User: The target is the RelE/StbE replicon stabilization toxin from Archaeoglobales: MKRSKENFRVRLSPKAKKFLNKLPKNDRERILSVLGALRENPFSLNIRKLEGTEFHRVRAGRIYRIIIHIDWENRIVVVFKIDKREKVYDRL

The starting minibinder is: MNKNLGLSKEEEEALKELIKEYLKKGILAKDSKVNIKGLELTILEEHSNEGIHKLLVRFEDGRIYIIYFDDDQKEPFYFIQKVN

Co-folded model of the target and the binder:
Amino acid sequence: MKRSKENFRVRLSPKAKKFLNKLPKNDRERILSVLGALRENPFSLNIRKLEGTEFHRVRAGRIYRIIIHIDWENRIVVVFKIDKREKVYDRL
Amino acid sequence: MNKNLGLSKEEEEALKELIKEYLKKGILAKDSKVNIKGLELTILEEHSNEGIHKLLVRFEDGRIYIIYFDDDQKEPFYFIQKVN
Repeated sequence: MKRSKENFRVRLSPKAKKFLNKLPKNDRERILSVLGALRENPFSLNIRKLEGTEFHRVRAGRIYRIIIHIDWENRIVVVFKIDKREKVYDRL
Repeated sequence: MNKNLGLSKEEEEALKELIKEYLKKGILAKDSKVNIKGLELTILEEHSNEGIHKLLVRFEDGRIYIIYFDDDQKEPFYFIQKVN
């Protein structure tokens, strides 16, 4: 008999799925690992609240950010979008 | 997301049009009234952080919704929550 763990369901928006599918394999696997951690325990991750919103940010490596909404009562995490934080060479 | 928001098709389209106006013109004045597709909406709050935008809107009948969206004008993502 498996012990019940508190798990979250993780749902990806169509936009997040599209972005994920375009990534190189290694980057995609890194993001998928973060999503797996969200399923098991969002508090195991360094989650930052986006002030003034109900969204949080989780980073995957140095380049990617994952914008999420957590429905605590129903234990659902919605991945709103995944993108690069900022293109360094575009800052000039 | 298949959440029942209590919005008609026309009302949902009006909210999407409001988002387009916001993205074109920028900040909407707090407590301003906007007429979109024949519907009057009151903007209760506007906020932005890291490219995620929030509009708190009230319909004339008192229904209040929060709309989250991003800056992507080709494939904008919308996340709508019923407040009351």

Advisor: Every structure and outcome here comes from computational prediction, not measurement.

User: In the first round, would the binder replacement D70E loosen its grip on the target?

Advisor: Yes, the predicted grip loosens greatly. Binder Asp70, on strand 4, forms salt bridges with target Lys15 and Lys81. Glutamate keeps the charge but adds a carbon, and no reliable binding pose emerges, suggesting that reach matters here.

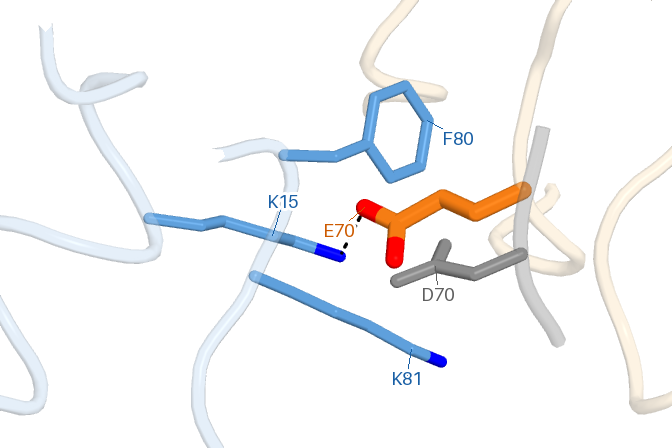
D70E beside target Lys15, Phe80 and Lys81, with the old side chain gray, the new one orange and target residues blue. In every panel, a dashed line is a polar contact in that particular model; the discussion ignores those that don't recur across predictions.

User: Is F77W bad news for binding?

Advisor: Yes, it is predicted to be. Binder Phe77 sits in a loop against target Ser13 and Phe80. With tryptophan the binder's placement becomes uncertain, perhaps because the larger ring does not fit.

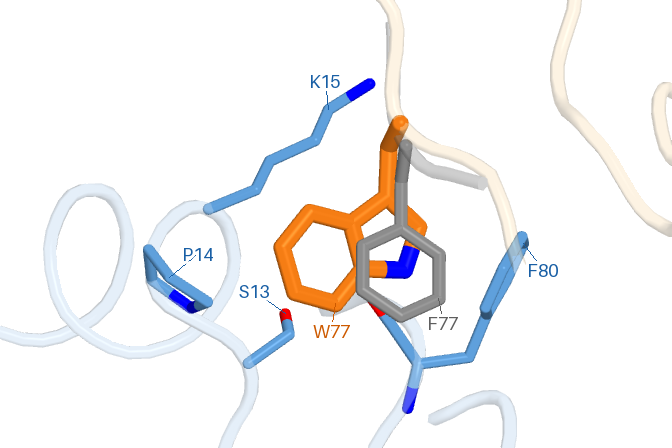
F77W laid onto the earlier pose, with target Ser13, Pro14, Lys15 and Phe80.

User: Should I expect K54H to leave binding intact, or change it?

Advisor: Expect a change for the worse. Binder Lys54, on strand 3, only grazes target Gly52, yet the histidine variant has no dependable pose. So faint a contact does not explain the loss.

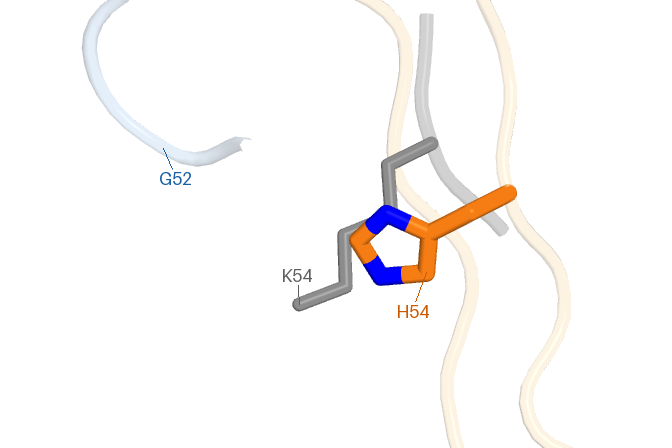
K54H beside target Gly52.

User: Is D70V an upgrade or a downgrade?

Advisor: A large predicted downgrade. Valine cannot form the salt bridges to target Lys15 and Lys81, and the pose becomes unreliable. Since glutamate also fares badly, this position seems to need both aspartate's charge and its length.

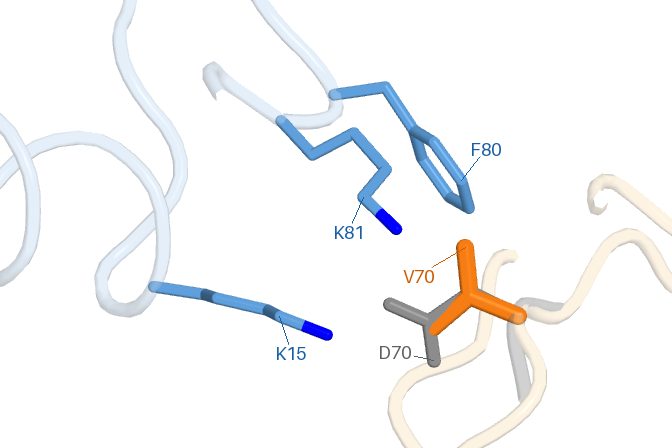
D70V laid onto the earlier pose, with target Lys15, Phe80 and Lys81.

User: Would the F69L variant lose grip?

Advisor: Yes, its modelled grip loosens. Binder Phe69, on strand 4, has no steady target contact, but leucine leaves the docking uncertain. The ring may support the binder's own fold, though the contacts cannot establish that.

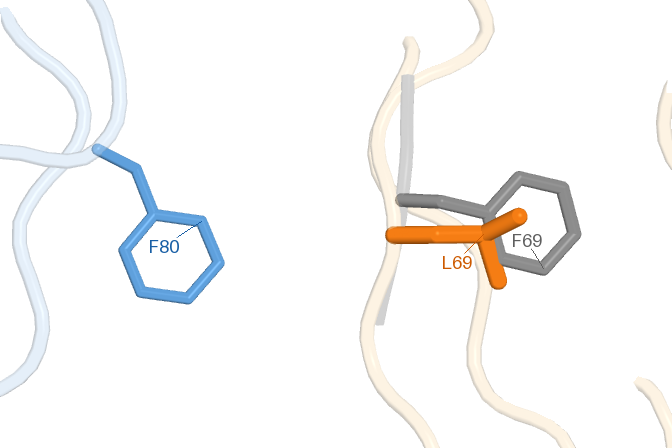
F69L beside target Phe80.

User: Is E50W bad news?

Advisor: No, it is good news for predicted binding, and this variant replaces the start as the parent sequence. Binder Glu50, in a loop, rests on target Leu50, forms salt bridges with target Arg57 and Arg65, and hydrogen-bonds to the latter through its backbone. Tryptophan trades all this for hydrophobic contact with target Leu92, and the pose shifts.

Binder Lys54 gains a salt bridge to target Glu54, and binder Tyr68 meets target His69. Binder His47 moves its hydrogen bond from the backbone of target Glu51 to that of Gly52, where it stops packing, while binder Ile52 leaves target Ile67. The benefit may come from this whole rearrangement.

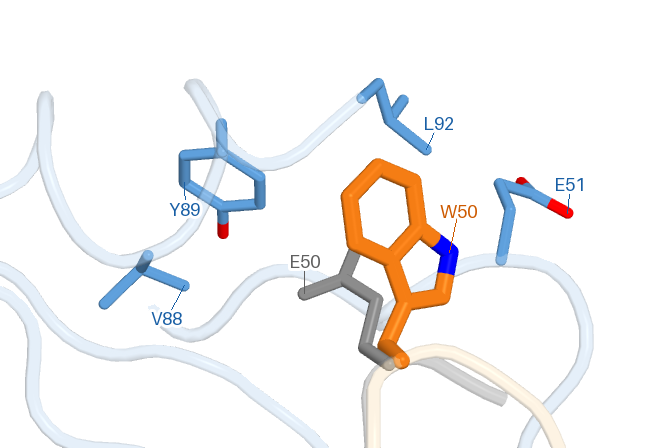
E50W with the old binder laid onto the new pose, beside target Glu51, Val88, Tyr89 and Leu92.

User: Does H47T leave binding intact, or change it?

Advisor: It changes predicted binding for the worse. Binder His47, on strand 2, hydrogen-bonds to the backbone of target Gly52, while threonine, probably too short, makes no lasting contact. Elsewhere some packing is gained and some lost, including that of binder Phe79 on target Phe55.

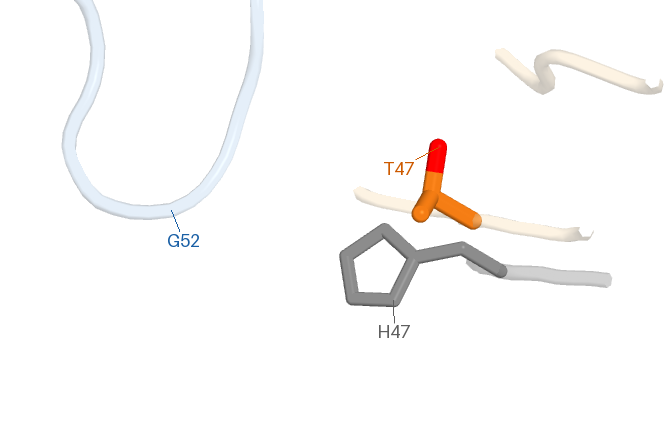
H47T beside target Gly52.

User: For binding, is F79H an upgrade or a downgrade?

Advisor: A computed upgrade, and it joins the parent sequence. Binder Phe79, on strand 5, lies against target Phe55, His69, Val78 and Phe80. Histidine hydrogen-bonds to target Arg11 and Asp71 and packs against target Asp71, Ile76 and Val78. A ring with polar nitrogens seems to suit this border between charged and hydrophobic surface.

Binder Trp50 also gains contact with target Phe55 and Ile67, and binder Gly51 forms a backbone hydrogen bond with target Arg91, although binder His47 loses its bond to target Gly52.

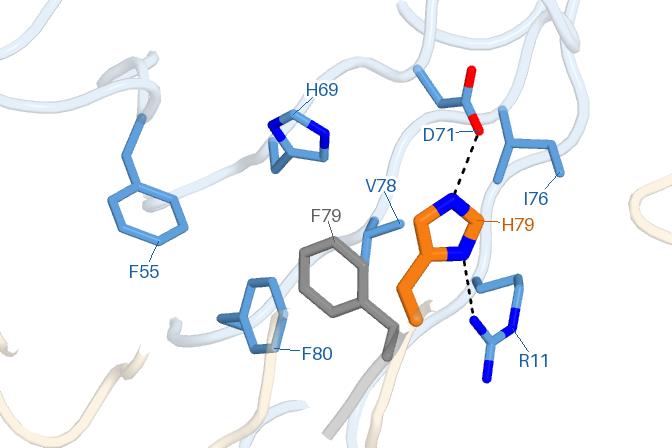
F79H among target Arg11, Phe55, His69, Asp71, Ile76, Val78 and Phe80.

User: Would D72F loosen the grip?

Advisor: No, the predicted grip stays about the same, so the parent sequence stands. Binder Asp72, in a loop, only brushes target Pro14 and Lys15. Phenylalanine lies against target Lys15 and Lys81, but the bond from binder Gly51 to target Arg91 disappears, possibly cancelling the added packing.

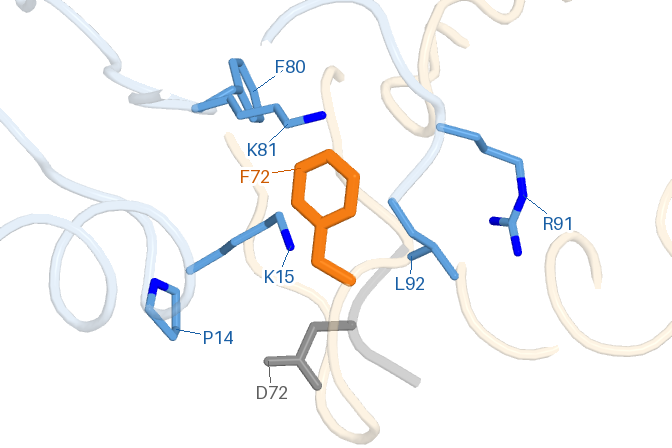
D72F with target Pro14, Lys15, Phe80, Lys81, Arg91 and Leu92.

User: Is Y68G bad news for the binder?

Advisor: Yes, modelled binding weakens. Binder Tyr68, on strand 4, hydrogen-bonds to target Glu54 and covers target Glu54, Phe55, His69 and Phe80. Glycine has no side chain and scarcely reaches target Phe80, presumably leaving this largely aromatic patch uncovered.

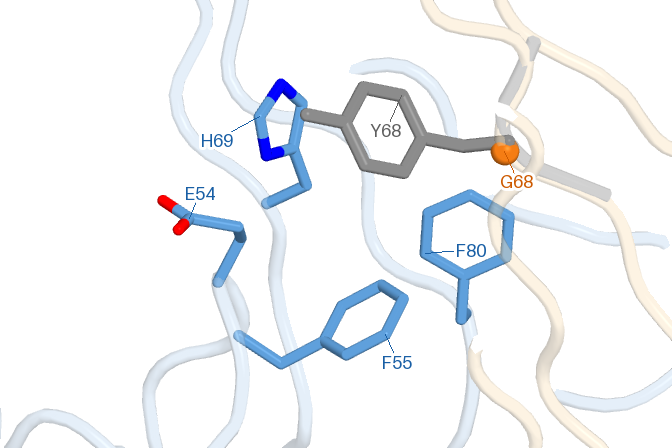
Y68G beside target Glu54, Phe55, His69 and Phe80.

User: Should I expect F77N to preserve binding, or change it?

Advisor: Expect a large change for the worse. Binder Phe77 now nestles among target Arg11, Leu12, Ser13, Pro14, Val78 and Phe80. Asparagine yields no trustworthy pose, probably because a small polar amide cannot replace that broad nonpolar surface.

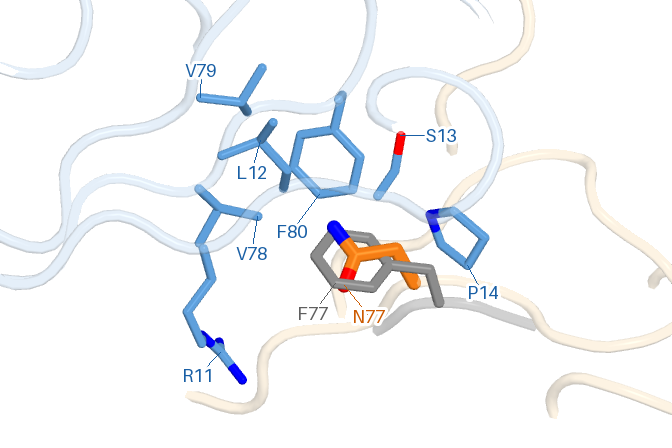
F77N with target Arg11, Leu12, Ser13, Pro14, Val78 and Phe80.

User: Is H47Q an upgrade or a downgrade?

Advisor: A predicted upgrade, carried into the parent sequence. Binder His47 has no steady contact at this stage, and glutamine restores the hydrogen bond to the backbone of target Gly52. Its flexible amide plausibly reaches where histidine no longer does and threonine falls short. Binder Lys54 meanwhile loses its packing against target Glu54.

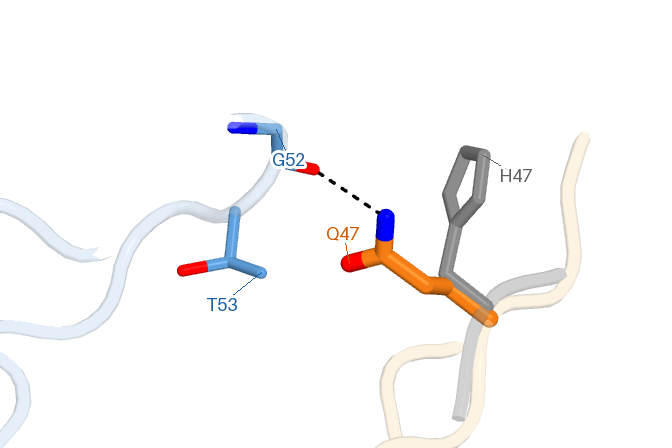
H47Q beside target Gly52 and Thr53.

User: If the F77K variant were made, would it lose grip?

Advisor: Yes, its grip is expected to loosen greatly. Lysine puts a flexible, charged chain where the binder's ring meets target Pro14, Val78 and Phe80, and no convincing pose remains. Burying a positive charge near target Arg11 is probably costly.

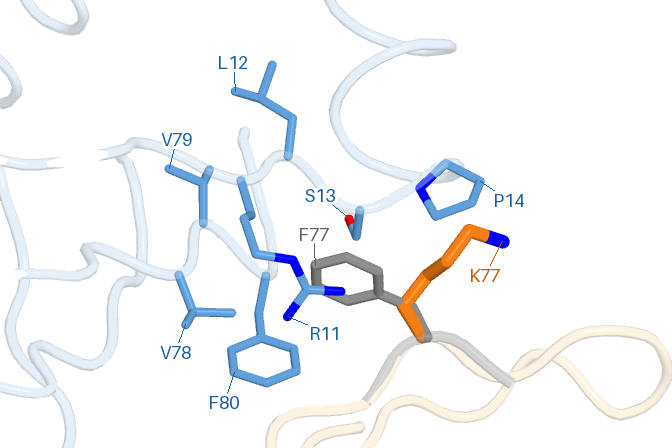
F77K laid onto the earlier pose, with target Arg11, Pro14, Val78 and Phe80.

User: Is K54L bad news for binding?

Advisor: Neither good nor bad in the prediction, and it is not kept. Binder Lys54 now only skims target Glu54, while leucine packs against it, but binder Gln47 loses its bond to target Gly52. The two effects may offset each other.

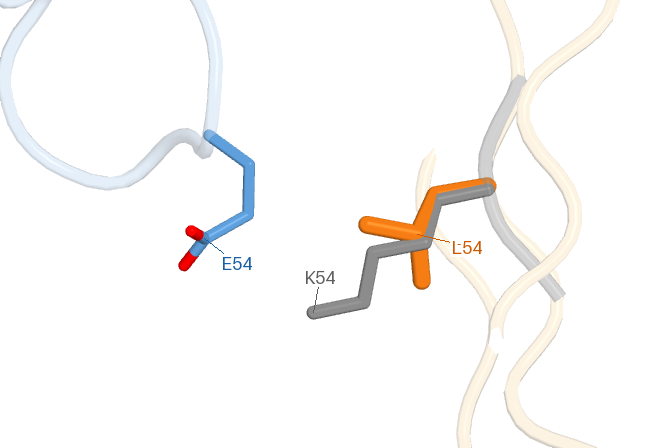
K54L beside target Glu54.

User: Does D72N leave binding intact, or change it?

Advisor: It leaves predicted binding essentially intact, and the parent sequence stays. Binder Asp72 hardly meets target Lys15, and asparagine has no steady partner. Together with the phenylalanine result, this suggests that the position contributes little.

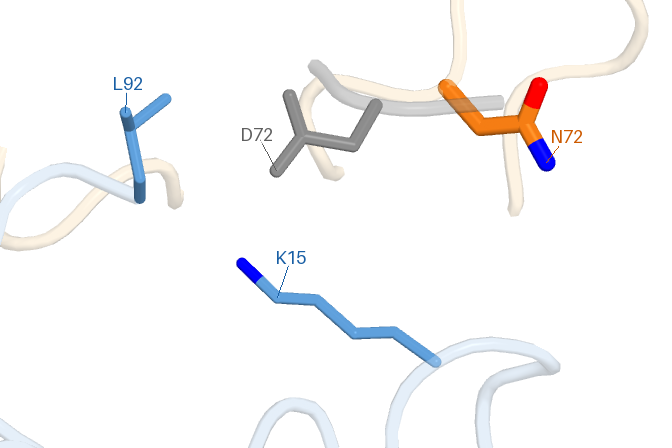
D72N beside target Lys15 and Leu92.

User: Is F69H an upgrade or a downgrade?

Advisor: A modelled downgrade. Binder Phe69 only grazes target Phe80, and histidine holds no contact. Among other shifts, binder Ile52 comes off target Ile67. As with leucine, the cost looks indirect, perhaps arising within the binder's fold.

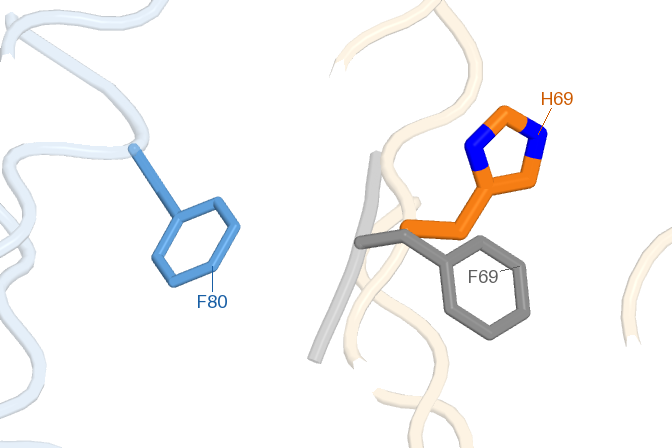
F69H beside target Phe80.

User: Would I52K loosen the binder's grip?

Advisor: Yes, the computed grip loosens sharply. Binder Ile52, on strand 3, sits against target Phe55, Ile67 and Phe80. With lysine the binder cannot be placed reliably, likely because this hydrophobic cluster accommodates a charge poorly.

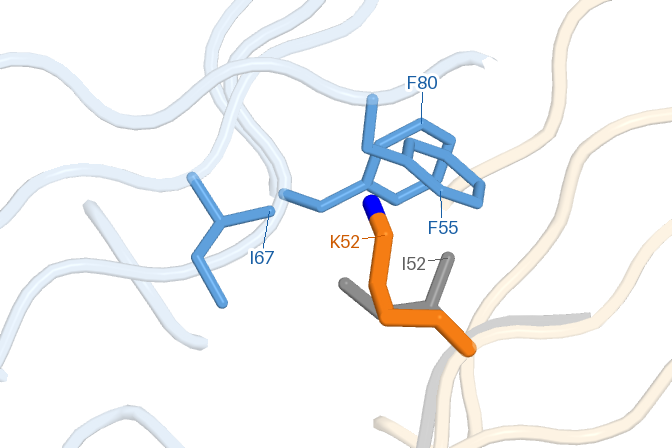
I52K laid onto the earlier pose, with target Phe55, Ile67 and Phe80.

User: Is F77L bad news?

Advisor: Yes, predicted binding weakens. Leucine keeps the ring's contacts with target Ser13, Val78 and Phe80 but loses target Arg11, Leu12 and Pro14, and binder His79 loses its hydrogen bond to target Arg11. The penalty is milder than with asparagine or lysine, suggesting that hydrophobicity helps but phenylalanine's shape also matters.

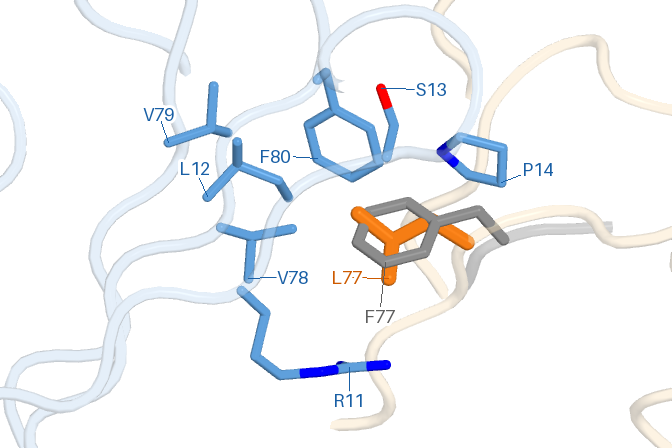
F77L with target Arg11, Leu12, Ser13, Pro14, Val78 and Phe80.

User: Should I expect Y68Q to leave binding intact, or change it?

Advisor: Expect a change for the worse. Glutamine still touches target Phe55, His69 and Phe80 but loses target Glu54, and a new hydrogen bond from binder Gln81 to target Asp71 does not compensate. As the glycine result also suggests, this patch seems to prefer a broad ring.

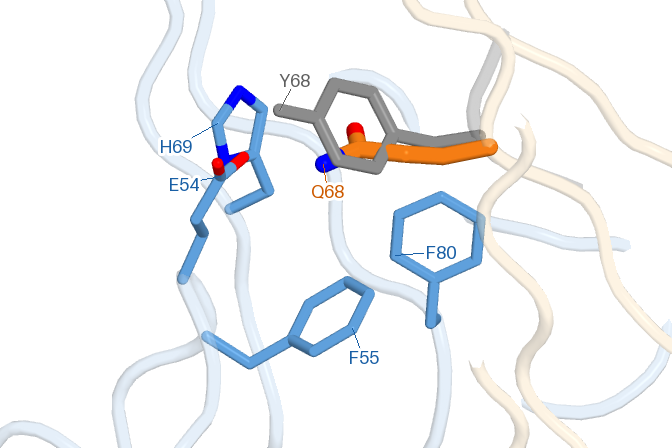
Y68Q beside target Glu54, Phe55, His69 and Phe80.

User: Which design comes out best across these rounds?

Advisor: E50W+F79H+H47Q has a confidently modelled interface and is predicted to bind far better than the start: MNKNLGLSKEEEEALKELIKEYLKKGILAKDSKVNIKGLELTILEEQSNWGIHKLLVRFEDGRIYIIYFDDDQKEPFYHIQKVN

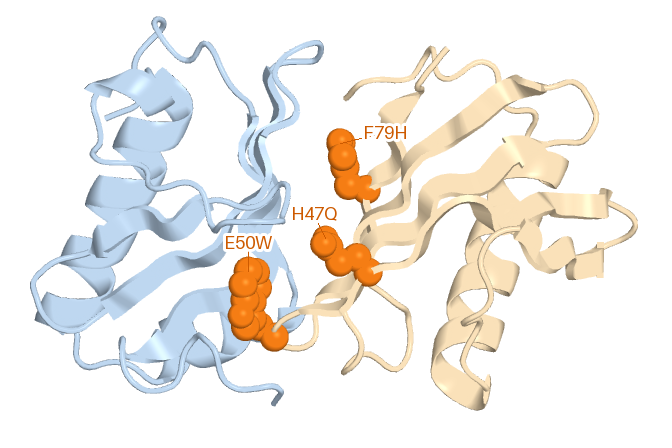
The final complex, with the target pale blue, the binder pale orange and the side chains changed by E50W+F79H+H47Q as orange spheres.

User: What does this target want from a binder?

Advisor: The predictions favor hydrophobic cover for the surface around target Phe55, Ile67, Val78 and Phe80. On the binder, that means a large aromatic at Trp50, a nonpolar chain at Ile52 and rings at Tyr68 and Phe77. Around this they favor hydrogen bonders with suitable reach: binder Gln47 for the backbone of target Gly52, and binder His79 for target Arg11 and Asp71. They also favor keeping binder Phe69, despite its scant contact, and binder Asp70, which pairs with target lysines in the starting pose.

On the binder, they disfavor lysine at 52 or 77, a polar, smaller or bulkier substitute for Phe77, removing the ring at 68, threonine at 47, and lengthening Asp70 or making it nonpolar. Binder position 72 looks tolerant, but extra packing there brings no predicted gain.